Shaping a minibinder against the anaerobic ribonucleoside-triphosphate reductase-activating protein

This site on the bacterial anaerobic ribonucleoside-triphosphate reductase-activating protein is built mostly from loops, where greasy side chains lie beside aspartates, arginines and exposed backbone. A binder must cover the hydrophobic surface without stranding the polar groups away from water or a partner. All structures and binding effects described here are computed, not measured.

Target sequence: MSTINIAGIIEDSIVDGPGIRVTIFAQGCPRRCEGCHNPQSHAFGTGTDMTVQQLYDAVKHNPLASGITLSGGEPFSQAEGFAELAELLKKDGYEVASYSGYTFEELLAGTDAQKKLLQSLDVLVDGEFVLSKRNLDLRFRGSKNQRILDVPKSLSAQKAIWYDGERWTGK

Starting minibinder, 73 residues: LVEQHRRPLVREGLRLFEAARNPYELARAFRRWWREAERELRRQGHGPGTPVGRMAERVFRSHADQIERLFRR

Structure prediction before any mutation:
Amino acid sequence: MSTINIAGIIEDSIVDGPGIRVTIFAQGCPRRCEGCHNPQSHAFGTGTDMTVQQLYDAVKHNPLASGITLSGGEPFSQAEGFAELAELLKKDGYEVASYSGYTFEELLAGTDAQKKLLQSLDVLVDGEFVLSKRNLDLRFRGSKNQRILDVPKSLSAQKAIWYDGERWTGK
Amino acid sequence: LVEQHRRPLVREGLRLFEAARNPYELARAFRRWWREAERELRRQGHGPGTPVGRMAERVFRSHADQIERLFRR
């Protein structure tokens, strides 16, 4: 079972997706976006190594959470471990979402591990944070260039399809 | 048992938070929830100095920190 370098976990997040979610912050990011929300998670290897089983147990610790969000640095830099975790939680009925500075198109053409993680998601919030496009009126996005994608529909169509449900959009 | 009070507290907040369409509305919903929840807990005898009151304050502070993070940029 894989290990993942983790910057932190919030067991009761209300800001990283709808409902109560467990948010798992990956440690390490290949980007240095100006104004990044999590600069402490940029350096690779400086977090805590956790097994997929340990993360699964941490998620189950909060029985009120029905979804998880992968965030932090860059979850897709550790896609093998996160794919294993996401598959386990999907079998338990959790909604699995991830932030990524990579676009859906980049991930679709990515490594086998990145494609596997992408296939395990319900929702992808893709695109790097762009400070000049920062917008505080956006729900679950920091800048206007980012998209909230319905991953199953996007994979089926082989193109980015915006999530159209009220839970993520607020409409 | 402190945990048996946590579930109703969180569930009440969830209804308010899911209606929020942006960070500003979320902050407003959070402040309303904190005010109403603290009042109800105090009515039940779970004021700030009690074990349930301390649990509630930790939940409030966690959510406050999360929301503050949205505005820090």

At the start, binder helix 1 lies against target I14, G19, I20 and L64, helix 2 meets target L136, and helix 3 follows the target loop from D12 to D16. Each candidate makes substitutions in the current lead, the best binder so far.

1. S62→N alters a helix 3 serine that hydrogen-bonds to target D12. Swapped into the starting design, it greatly boosts predicted binding and is carried forward. The asparagine bonds to the backbone of target E11, binder R6 gains a salt bridge with target D12, and several other contacts shift. The longer amide may help the helices settle more favorably against the target.

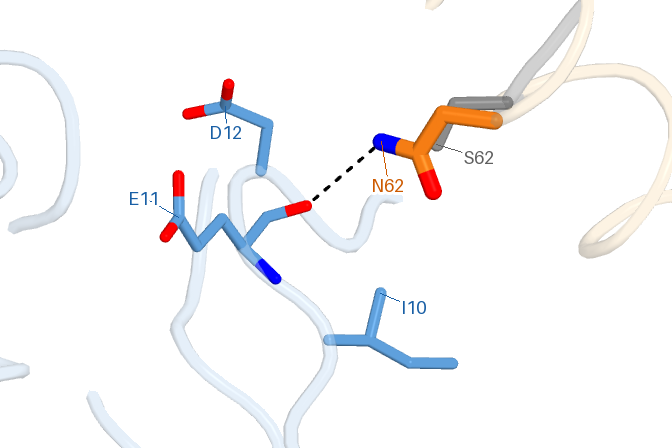
S62→N beside target I10, E11 and D12, with the old side chain gray, the new one orange and target residues blue. The close-ups each come from a single predicted structure, whose polar contacts are dashed; a bond that most other predictions lack is treated as absent in the text.

2. L14→W + E18→Y puts two aromatics on helix 1, where the leucine rests on target I14, G19 and I20 and the glutamate grazes target R139. Under this pair, predicted affinity goes down sharply. The tyrosine lies against target R139, but the tryptophan trades target I20 for P18, and hydrogen bonds are lost elsewhere. Added bulk may displace the binder, though neither substitution can be blamed alone.

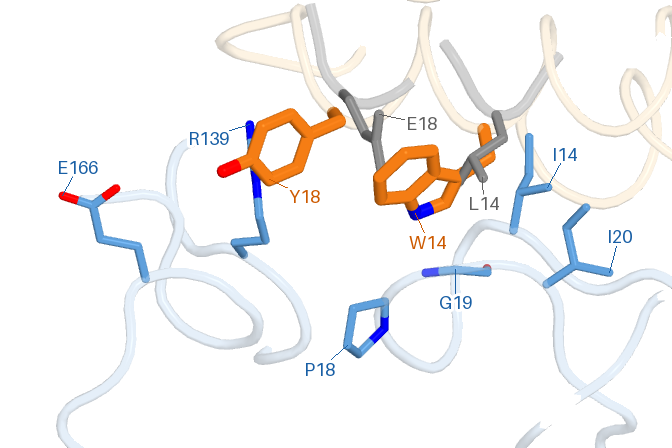
L14→W + E18→Y with target I14, P18, G19, I20 and R139.

3. R7→H + E18→Q removes two charges from helix 1, where the arginine leans on target L64 and the glutamate brushes target R139. The variant is predicted to bind much worse. It cannot be placed reliably on the target, so no new contacts are available to explain the loss.

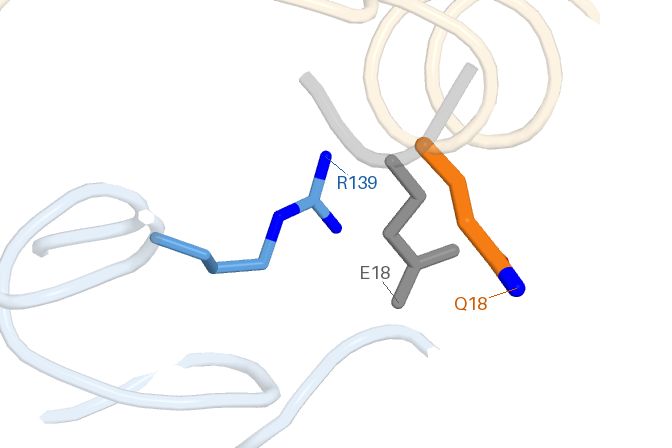
E18→Q near target R139, overlaid on the earlier design's pose.

4. E3→V + R21→K changes a helix 1 glutamate that skims target P63 and L64 and a loop arginine that skims target D137. Swapped into the current lead, the pair severely impairs modelled binding. No dependable binding geometry emerges, and such faint original contacts do not account for the drop.

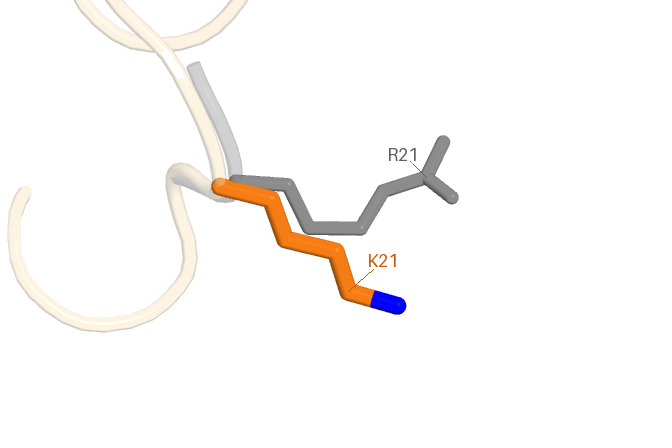
R21→K overlaid on the earlier design's pose, with no target residue close enough to draw.

5. E3→T + E18→N neutralizes two helix 1 glutamates, the first just reaching target P63 and L64, the second target R139. Under these substitutions, computed affinity falls steeply, and the binder's position becomes uncertain. Threonine and asparagine both favor helices less than glutamate does, so a less stable helix is one possible cause.

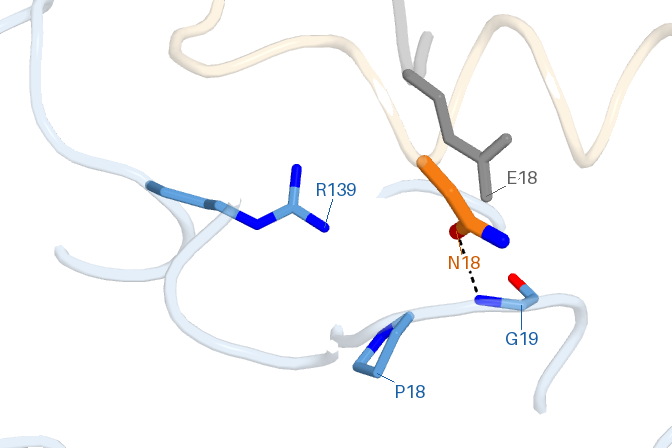
E18→N with target P18, G19 and R139.

6. F17→L + R73→L replaces a helix 1 ring that contacts target V15, R139 and F140, along with the terminal arginine, which pairs with target D16 and makes backbone hydrogen bonds with target H37 and R134. The variant is expected to bind far worse. No trustworthy complex results. Leucine supplies neither the ring's broad face nor the arginine's charge, and either loss could matter.

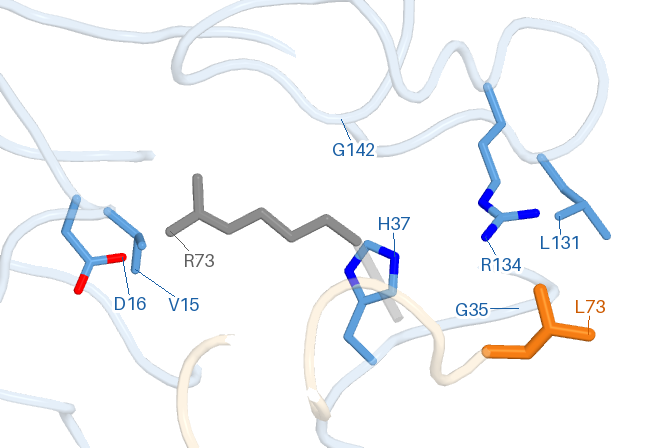
R73→L overlaid on the earlier design's pose, near target D16, H37 and R134.

7. R11→Y + F71→L changes a helix 1 arginine at the edge of target I20 and L64 and a helix 3 phenylalanine that has a backbone hydrogen bond with target R134. In the current lead, the pair strongly impairs predicted binding. The tyrosine adds no real contact, the leucine loses the bond with target R134, and binder R73 loses its bond with target H37. This suggests a loosened C-terminal end, although the two effects are not separated.

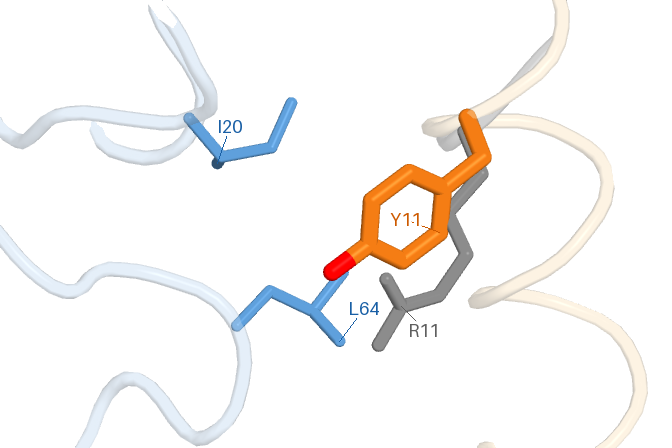
R11→Y with target I20 and L64.

8. R7→Q + H63→F alters the helix 1 arginine lying on target L64 and a helix 3 histidine that hardly reaches target I14. Under this pair, predicted affinity goes up, and both substitutions enter the current lead. The glutamine keeps the contact with target L64, while binder F63 and F17 now both press on target I14. Better burial of that isoleucine plausibly outweighs the loss of the bond from binder N62 to target E11.

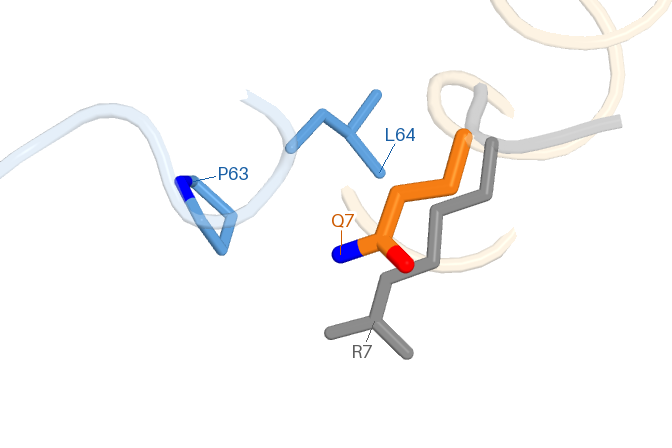
R7→Q with target P63 and L64.

9. N62→Y + R73→Q replaces the helix 3 asparagine, now only lightly touching target I10 and D12, and the terminal arginine, which pairs with target D16 and contacts target H37, R134 and G142. The variant is modelled to bind much worse, with no reliable placement. Crowding by the tyrosine, loss of the terminal charge, or both could be responsible.

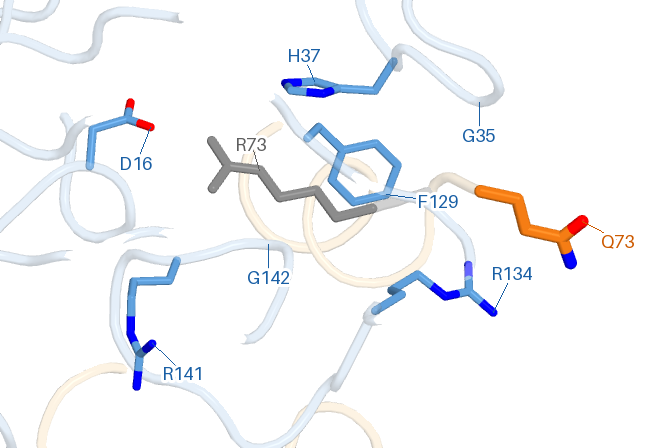
R73→Q overlaid on the earlier design's pose, near target D16, H37, R134 and G142.

10. R6→L replaces the helix 1 arginine that forms a salt bridge with target D12. Swapped into the current lead, this single change severely impairs predicted binding and leaves the complex poorly defined. Leucine cannot pair with a carboxylate, so the salt bridge probably helps hold helix 1 in place.

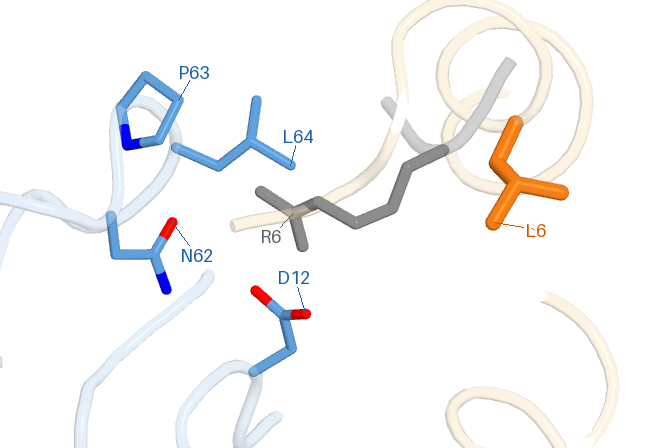
R6→L overlaid on the earlier design's pose, near target D12, P63 and L64.

11. E18→Q by itself neutralizes the helix 1 glutamate at the fringe of target R139. Computed affinity holds steady, and the current lead keeps its glutamate. The glutamine's contact is equally slight, so the charge seems dispensable. That casts suspicion on R7→H in candidate 3, although the lead was different then.

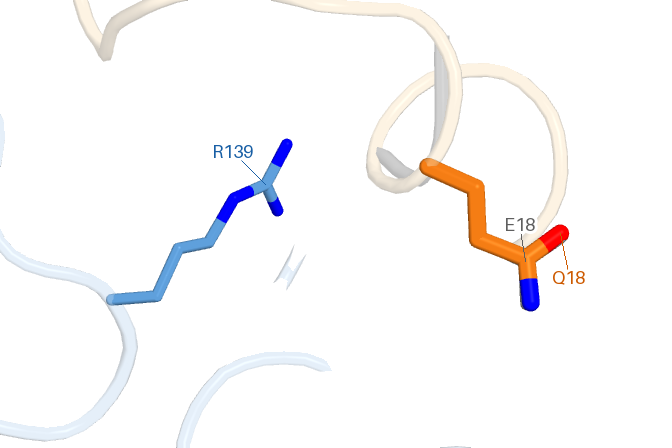
E18→Q beside target R139.

12. Q7→R restores the original helix 1 residue where glutamine rests on target L64. The variant is predicted to bind about as well, and the glutamine stays. Arginine makes the same contact, probably because both side chains offer a flexible hydrocarbon stem. This reversal points to H63→F as the source of the gain in candidate 8.

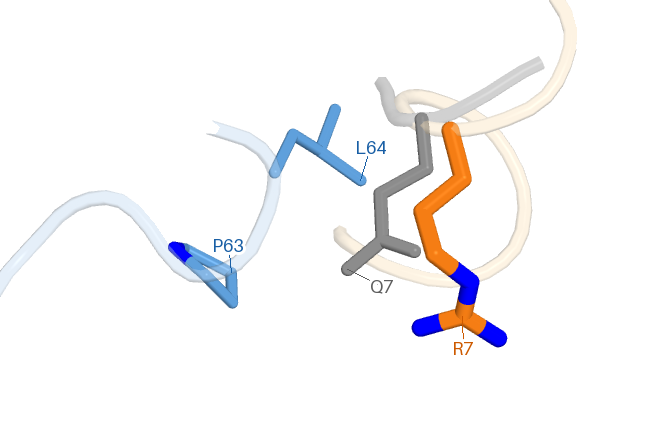
Q7→R with target P63 and L64.

13. R72→H changes an arginine at the end of helix 3 that grazes target G35, H37 and R134. Placed in the current lead, it does not appreciably alter modelled binding and is not kept. The histidine lies against target H37 with a backbone hydrogen bond, and binder R73 gains a bond to target Y99. These additions may only repay the cost of displacing water.

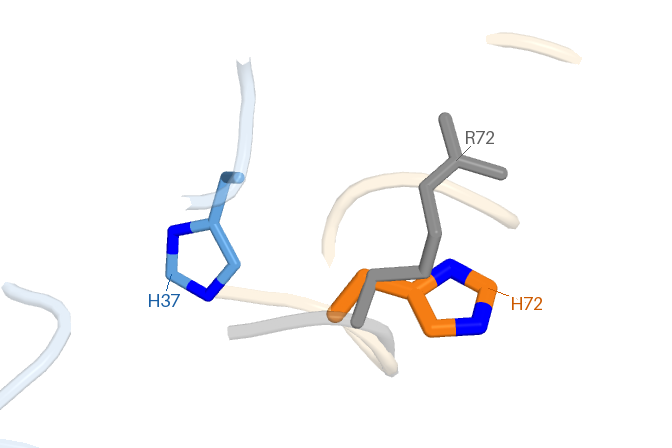
R72→H beside target H37.

14. N62→I + R73→Q replaces the helix 3 asparagine bordering target I10 and D12 and the terminal arginine paired with target D16. Under these substitutions, predicted affinity drops sharply, and no convincing complex forms. R73→Q is shared with candidate 9, but so is removal of the asparagine, which leaves the cause unresolved.

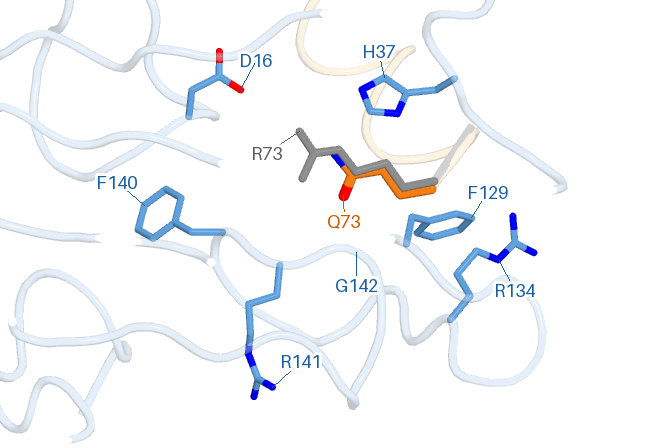
R73→Q overlaid on the earlier design's pose, near target D16, H37, F129 and R134.

15. L1→S + L26→F changes two leucines, at the N terminus and in helix 2, neither in steady contact with the target. The variant is predicted to bind better, and both substitutions are kept. The serine still makes no lasting contact, whereas the phenylalanine reaches target I14. Further burial of that isoleucine is the likely reason, though neither change is tested alone.

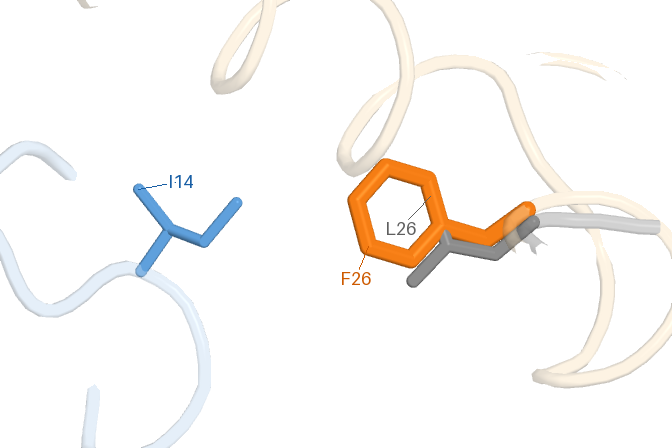
L26→F beside target I14.

Candidate 15 is the best design overall. It carries L1→S + R7→Q + L26→F + S62→N + H63→F and is predicted to bind far better than the start, with a confidently modelled interface.

Final sequence: SVEQHRQPLVREGLRLFEAARNPYEFARAFRRWWREAERELRRQGHGPGTPVGRMAERVFRNFADQIERLFRR

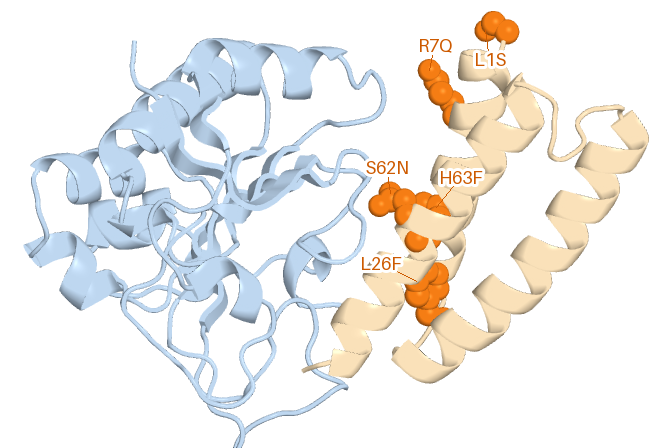
The whole final complex, with the target pale blue, the binder pale orange and side chains that differ from the start as orange spheres.

The predictions favor a hydrophobic enclosure for target I14, built from binder L14 and phenylalanines at 17, 26 and 63. Around it, binder V10 covers target I20 and L64, binder L70 covers target V15, and binder P23 and Y24 cover target L136. Either glutamine or arginine suits binder position 7.

They also favor polar partners for the acidic loop: arginine at binder position 6 for target D12, arginine at 69 for target D16, and amides at 62 and 66 for the loop's backbone. Binder F71 and R73 hold the C-terminal end against target R134. The clearest thing to avoid is trading binder R6 for a hydrophobic residue such as leucine. Paired substitutions also argue, less decisively, against aromatics at binder positions 14 and 18, a bulky or greasy residue at 62, and replacing binder E3, F17, F71 or R73.